Mutations in a minibinder against Bacillaceae dihydroorotate dehydrogenase

The binder covered a patch of helices and loops on dihydroorotate dehydrogenase from Bacillaceae, where exposed aromatic side chains and a cysteine lay among serines, lysines, arginines and aspartates. An 83-residue minibinder met this surface with its second and third helices. All structures and binding effects described here were computed, and none was measured.

Target sequence, possibly a single domain of the protein: MSSLMIVGADRLGGILDKLSSVGFDDVYHVNGRKGKMVNMEIPEKVSCILVLTDYVNHNLSTVIKKRAKSQSIPIYFAKRSWCSIYTVLKGVSA

Starting binder sequence: SLAGLSPREARRLARVLRRILRGSLRRLKRFIREGRNDEARAIFRRADAILFAASANDRLVRALAGVSDRLQRTFDDFERAQQ

In silico complex, binder last:
Amino acid sequence: MSSLMIVGADRLGGILDKLSSVGFDDVYHVNGRKGKMVNMEIPEKVSCILVLTDYVNHNLSTVIKKRAKSQSIPIYFAKRSWCSIYTVLKGVSA
Amino acid sequence: SLAGLSPREARRLARVLRRILRGSLRRLKRFIREGRNDEARAIFRRADAILFAASANDRLVRALAGVSDRLQRTFDDFERAQQ
Repeated sequence: MSSLMIVGADRLGGILDKLSSVGFDDVYHVNGRKGKMVNMEIPEKVSCILVLTDYVNHNLSTVIKKRAKSQSIPIYFAKRSWCSIYTVLKGVSA
Repeated sequence: SLAGLSPREARRLARVLRRILRGSLRRLKRFIREGRNDEARAIFRRADAILFAASANDRLVRALAGVSDRLQRTFDDFERAQQ
């Protein structure tokens, strides 16, 4: 697993420490209100995308889904809470 | 170890923890309303530690997802208001 990309929210806070504790050490965070999504390409090292559904701009969510599909990158969705995040990530290789 | 609980033990603990965490949520909301910011942070940190420890057990993670979501959302909104 190269890198986990997390899309949404302004900050991840203590969620980053928890992700590291369970083996997700390389996290690329994209702010949920980022405006220039039309030109965004997902970095090549990203192997998995997690969208934080309760803190993401609808247009950003749409663009990320489209990019993930075109780059054949698995995409997952969770609320910004540890139990929600870990539920979807525990089956993904860290 | 929470990972080693039987399904029955995990269900029992989930009920207890959910009740405790719902109480934490009520107190968190009260502390925020009353401007008791340090107490709000302290109650959230304690609840958050419980949730992290519980995540070692799949049944607990699933059972506590709802209250985890509510606690985190309430605390995130509080922190945004402090900016």

In the starting model, binder helix 2 placed D48 in a salt bridge with target K18, F52 against target K18, S21 and W82, and S55 against target W82. On helix 3, D58 paired with target K90, while V61 and S68 lay against target C83. Further along, binder D69 and Q72 met target S81, and binder D76 reached target Y55 and R80. All mutations were in the binder. Each variant was built on and compared with the running best, initially the starting design.

S55L+D76Q was predicted to be very harmful. Binder S55 had rested on target W82 and hydrogen-bonded to it, while D76 had formed a hydrogen bond with target Y55 and a salt bridge with target R80. Leucine has no hydroxyl and glutamine has no charge, so either substitution could have removed a polar anchor. The variant could not be placed reliably on the target, and the two effects could not be separated.

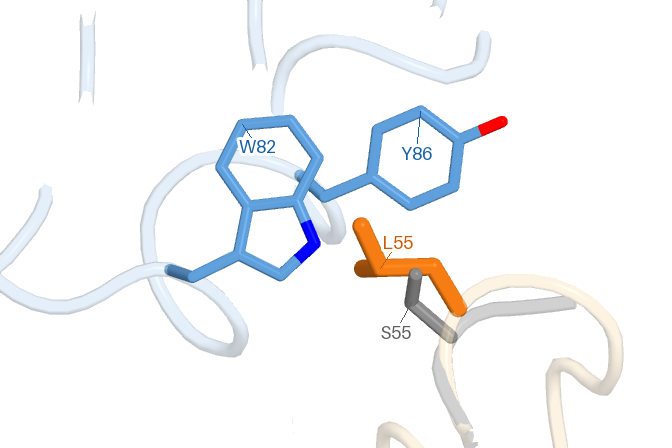
S55L overlaid on the earlier design's pose near target W82 and Y86, with the old side chain gray, the new one orange and target residues blue. Here and below, any dashes link polar atoms that lie close in one sampled model; the text counts only contacts that most of the models share.

With V61M+D76L, predicted affinity fell sharply. Binder V61 had made a compact nonpolar contact with target C83, and methionine is longer and more flexible. Leucine at 76 could offer neither the hydrogen bond to target Y55 nor the charge opposite target R80. No dependable binding arrangement emerged, so the fit of the methionine itself remained unknown.

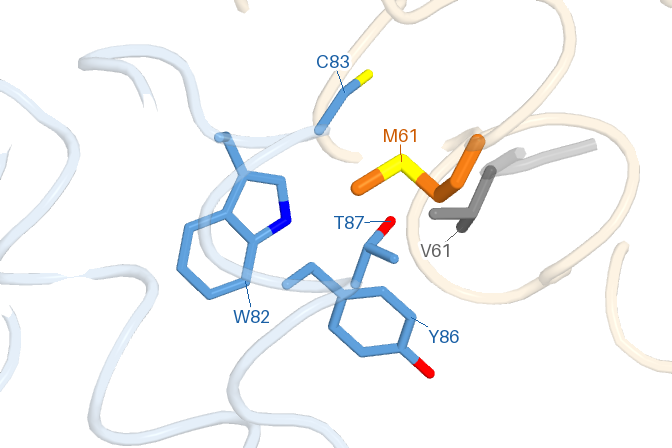
V61M beside target W82, C83, Y86 and T87.

D69P+D76N was computed to be strongly unfavorable. Binder D69 had lain against target K79 and hydrogen-bonded to target S81. Proline cannot make that side-chain bond and tends to distort a helix, while asparagine at 76 keeps the shape of aspartate without its charge. The position of the binder became uncertain. Removal of the D76 charge was common to the variants so far, which suggested that it mattered, although a second mutation had always accompanied it.

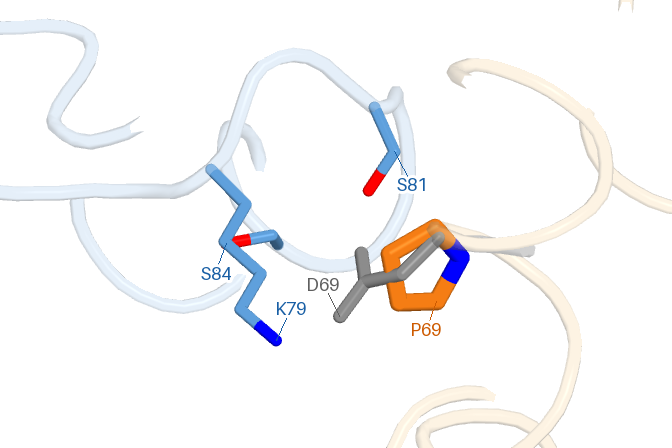
D69P overlaid on the earlier design's pose near target K79, S81 and S84.

F52L+R62Y made the modelled interaction much weaker, leaving no well-defined complex. The ring of binder F52 had covered target K18, S21 and W82, whereas R62 on helix 3 had no consistent contact with the target. Leucine is nonpolar but lacks a broad, flat face to set against a tryptophan and a lysine chain. Loss of the ring was the likelier cause, though an effect of Y62 could not be excluded.

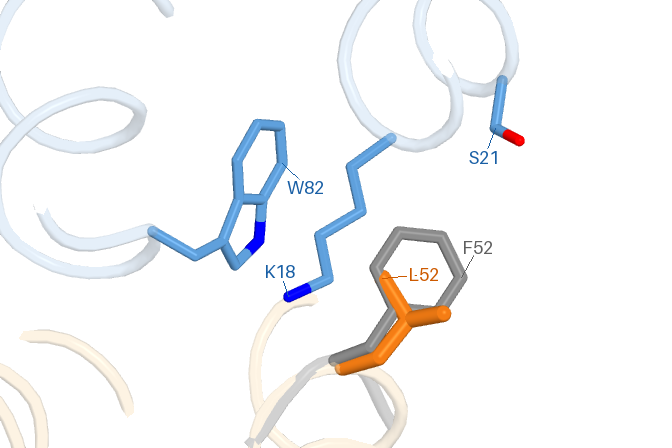
F52L overlaid on the earlier design's pose near target K18, S21 and W82.

Q72M alone lowered predicted affinity steeply, and the binder no longer had a credible placement. Q72 had rested against target S81, next to target R80. Methionine is similar in length to glutamine but lacks its polar amide, so this site may have required a polar tip. The original packing contact did not by itself explain so large a loss.

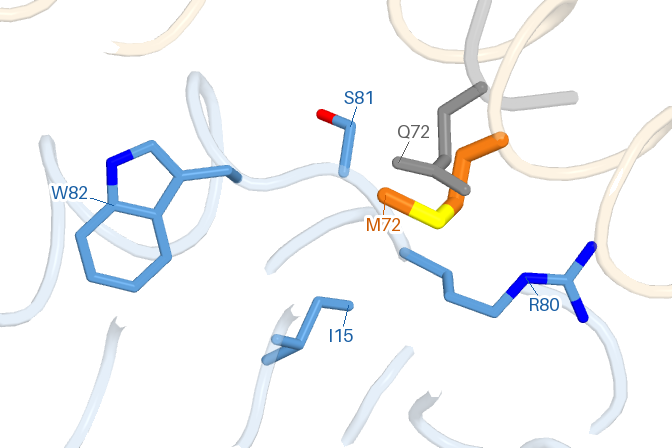
Q72M among target I15, R80, S81 and W82.

R80K, near the end of binder helix 3, was predicted to be harmless but brought no gain. The arginine had only grazed target D10 and Y55, and the lysine made no lasting contact. Exchanging one positive side chain for another at the rim of the interface apparently disturbed little, and the starting design was retained.

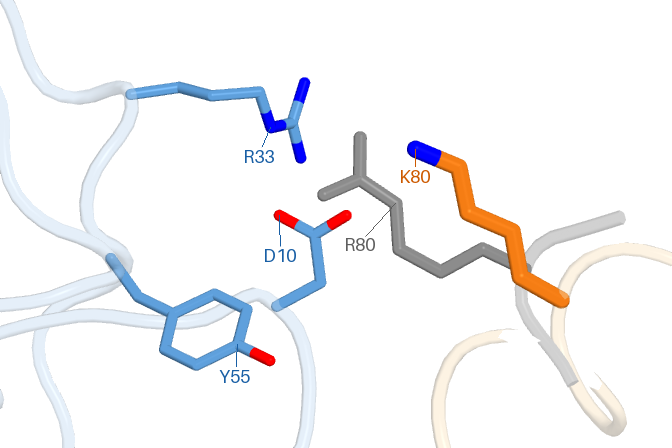
Binder R80K near target D10, R33 and Y55.

D69M was computed to be highly unfavorable. Methionine gave up the carboxylate that had hydrogen-bonded to target S81 and sat beside the positively charged target K79, and no trustworthy model of the complex resulted. Since nothing else changed, the loss belonged to position 69. A short, acidic hydrogen-bond acceptor probably suited this polar loop better than a long nonpolar chain.

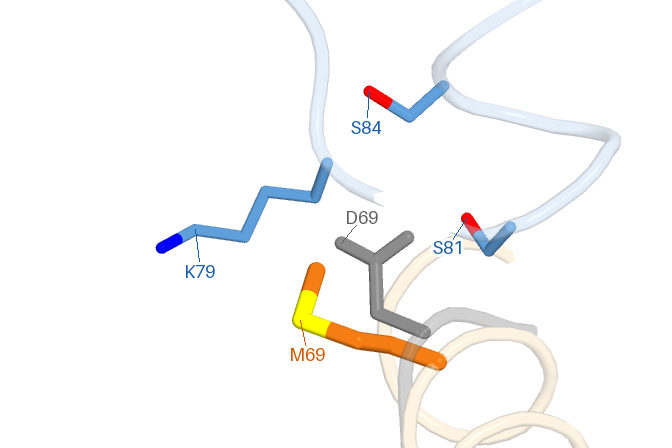
D69M near target K79, S81 and S84.

For D58S+S68N, the modelled interaction became far weaker. Binder D58 had lain against target K90 and formed a salt bridge with it, which the short, neutral serine could not reproduce. At 68, asparagine put a larger, neutral amide where serine had touched target C83. The variant's placement was too uncertain to show new contacts, and either mutation could have been responsible.

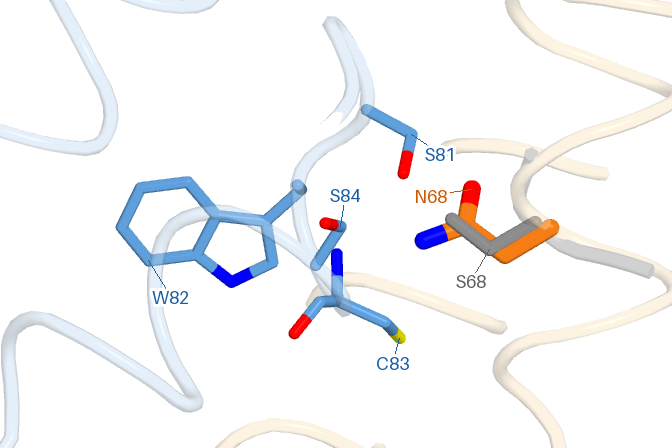
S68N overlaid on the earlier design's pose near target S81, W82, C83 and S84.

L51A was predicted to be helpful. The leucine, on binder helix 2, had only brushed target W82 and C83, and the alanine kept just a faint contact with C83. Elsewhere, binder D69 gained a hydrogen bond to target S84. Removing bulk may have let the binder settle more favorably, although the contacts at position 51 did not establish this. The variant became the running best.

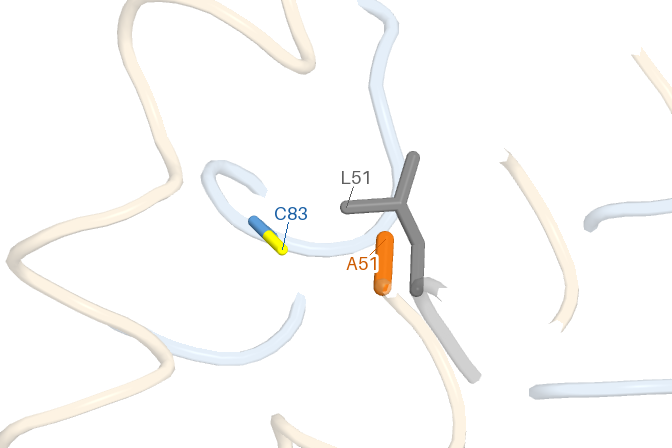
L51A beside target C83.

Predicted affinity rose with S68D, added on top of L51A. The serine had touched only target C83. The aspartate lay against both target S81 and C83 and hydrogen-bonded to the backbone of target W82 and C83, while binder R73 lost its packing against target Y55. Backbone NH groups at the start of a helix often lack partners, and a carboxylate is well suited to capping them, which plausibly explained the gain. S68D was carried forward.

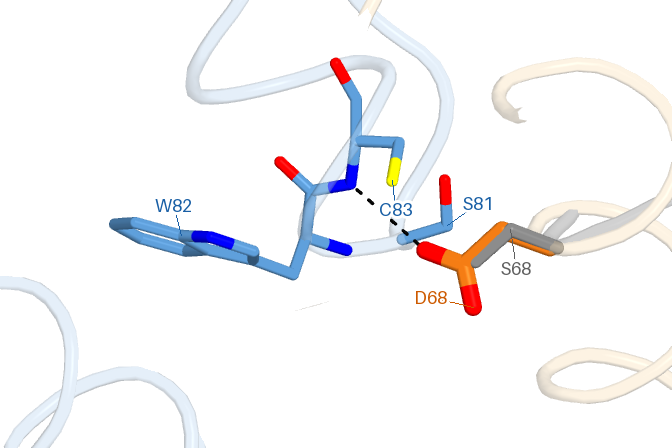
S68D against target S81, W82 and C83.

L64I+R73Q was predicted to be severely harmful. On helix 3, isoleucine at 64 turned a marginal contact with target C83 into a firm one, and binder S55 came to rest on target Y86. However, binder D68 lost its packing against target S81. R73 had been in light contact with target D54 and Y55, and glutamine only skimmed Y55. Loss of a positive charge near D54, or a shift of D68 caused by the β-branched isoleucine, might have outweighed the added packing.

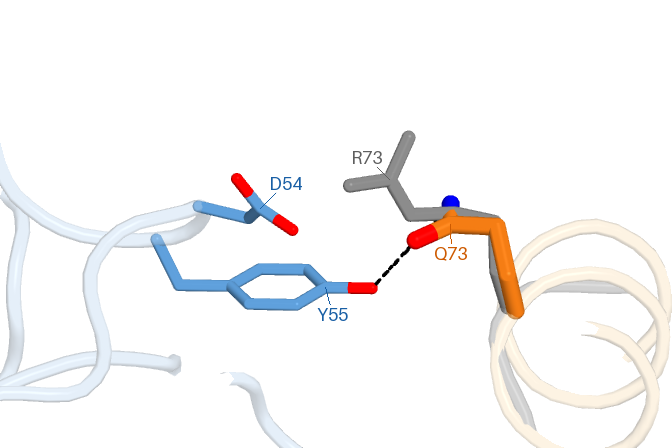
R73Q near target D54 and Y55.

F52H weakened the modelled interaction. Like the phenylalanine, histidine lay against target K18 and W82, and it added a hydrogen bond to target S21. Binder S55 also gained packing against target W82 and Y86. The contacts thus gave no obvious reason for the decline. The smaller, more polar ring may have provided poorer nonpolar cover, in line with the earlier result for the variant containing F52L.

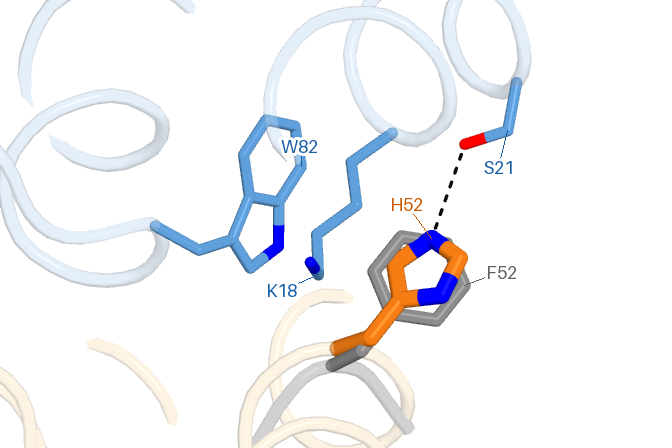
F52H against target K18, S21 and W82.

V61L+L71I was computed to be favorable. Valine at 61 had reached only target C83, whereas leucine spanned target C83 and Y86. Position 71, also on helix 3, had no sustained target contact before or after. In addition, binder S55 packed against target Y86, and binder D76 gained a salt bridge with target R11 and packing against target R80. The longer nonpolar reach of L61 was the most direct explanation, but an indirect contribution from I71 remained possible. Both mutations joined L51A and S68D in the running best.

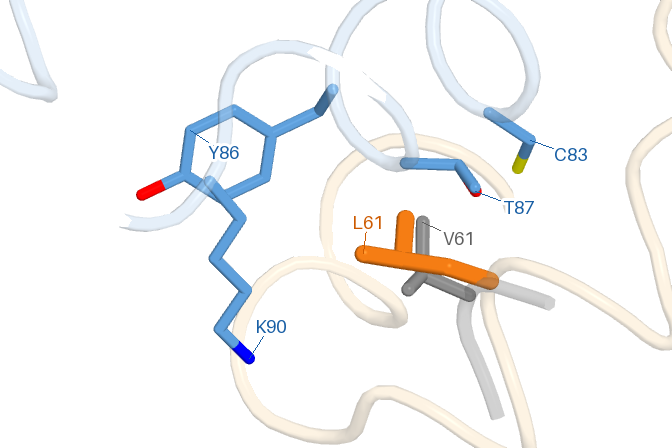
V61L among target C83, Y86, T87 and K90.

A56D left predicted affinity essentially unchanged. The alanine, on binder helix 2, had made only glancing contact with target K90, and the aspartate formed a hydrogen bond to that lysine through its backbone. Its new charge made no salt bridge, perhaps because binder D58 already paired with K90. The mutation was not kept.

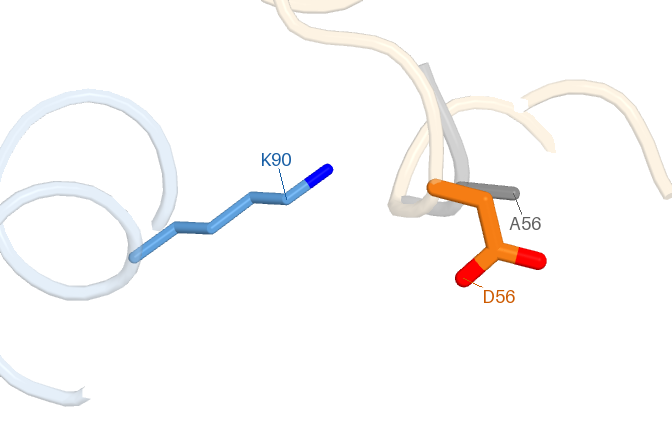
A56D beside target K90.

Q72E was computed to be neutral and was not adopted either. Glutamate kept the packing of glutamine against target S81 and added a salt bridge with target R80. That arginine was already paired with binder D76, so a further acidic partner may have added little. Together with Q72M, this suggested that position 72 needed polarity but not charge.

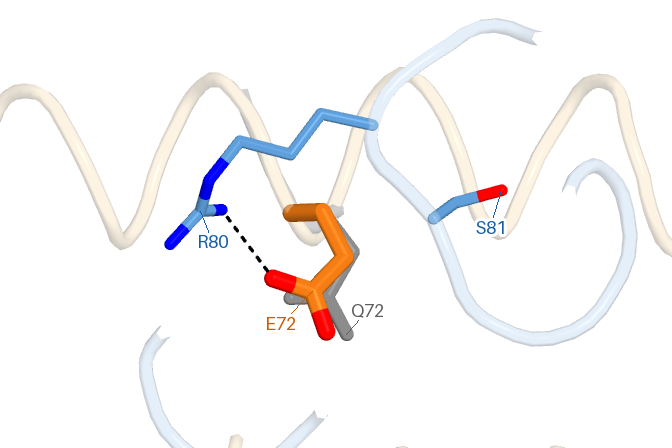
Q72E near target R80 and S81.

L61N+D68L caused a large fall in predicted affinity. Asparagine at 61 still touched target C83 and hydrogen-bonded to its backbone and to target T87, but it no longer covered target Y86. Leucine at 68 retained contact with target C83 while losing the packing against target S81 and the hydrogen bonds to the target backbone. Binder S55 and D58 also lost contacts with target K90, and D76 lost its salt bridge with target R11. The pair reversed the polarity of both positions, and each mismatch may have contributed.

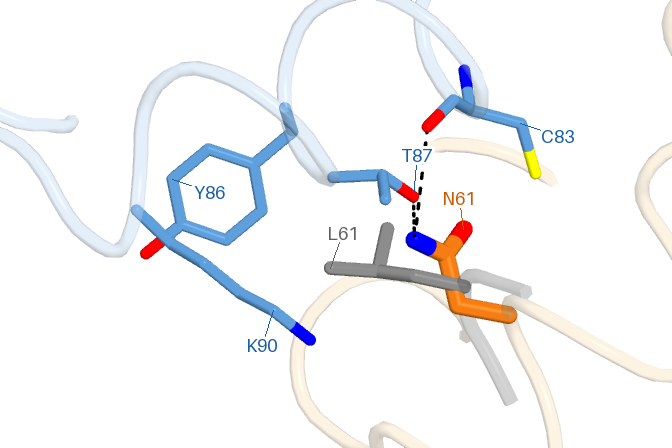
L61N among target C83, Y86, T87 and K90.

With F52Y+E79M, the modelled interaction stayed about as strong, and the running best was unchanged. Tyrosine preserved the ring contacts with target K18 and W82 and hydrogen-bonded to target S21. Position 79 on helix 3 remained at the fringe of target R11. Binder L61 gained packing against target T87, while S55 lost its packing against target Y86 and its backbone hydrogen bond to target K90. Since histidine had also bonded to S21, a full six-membered ring appeared more important than that bond, though E79M could have masked an effect.

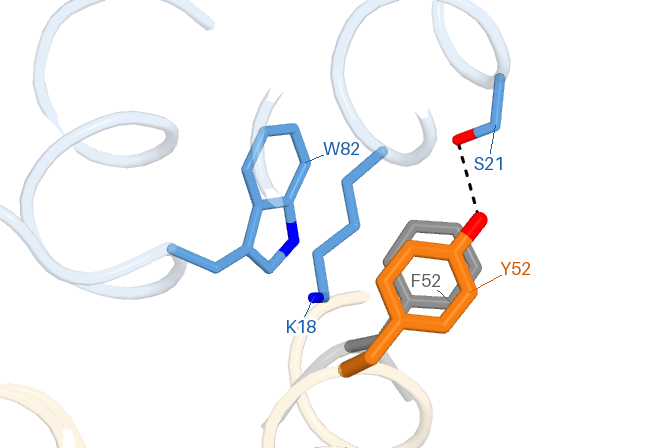
F52Y against target K18, S21 and W82.

The best design overall carried L51A+V61L+S68D+L71I. Its predicted affinity was far higher than that of the start, and its interface was modelled with confidence.

Final binder sequence: SLAGLSPREARRLARVLRRILRGSLRRLKRFIREGRNDEARAIFRRADAIAFAASANDRLLRALAGVDDRIQRTFDDFERAQQ

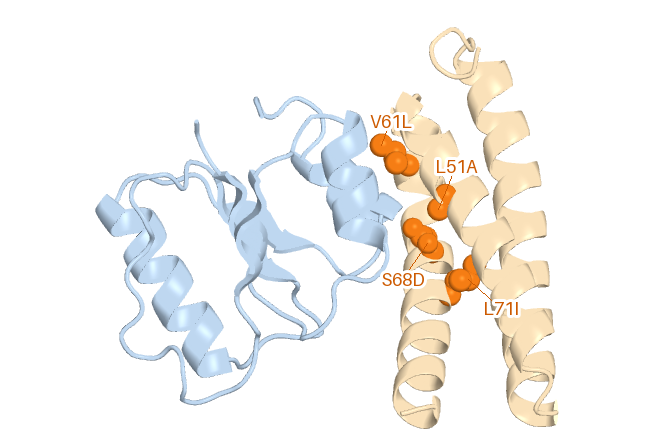
The final complex, with the target pale blue, the binder pale orange and side chains that differ from the start shown as orange spheres.

The predictions favored a binder that combined nonpolar cover with well-placed acids. Cover came from a six-membered aromatic ring at 52 against target K18 and W82, and from leucine at 61 across target C83 and Y86, with a small residue preferred at 51. The clearest polar preferences were aspartate at 68 for the backbone of target W82 and C83, aspartate at 69 for target S81 and S84, and glutamine or glutamate at 72. The final model also paired binder D76 with target R11, Y55 and R80, binder D58 with target K90, binder S55 with target W82, and binder R73 with target D54, although these positions were changed only in double mutants. The salt bridge from binder D48 to target K18 was untested. The predictions argued against methionine at 69 or 72, histidine at 52 and, less directly, removing the charge at 58, 68, 73 or 76. Extra acids at 56 or 72 brought no predicted benefit.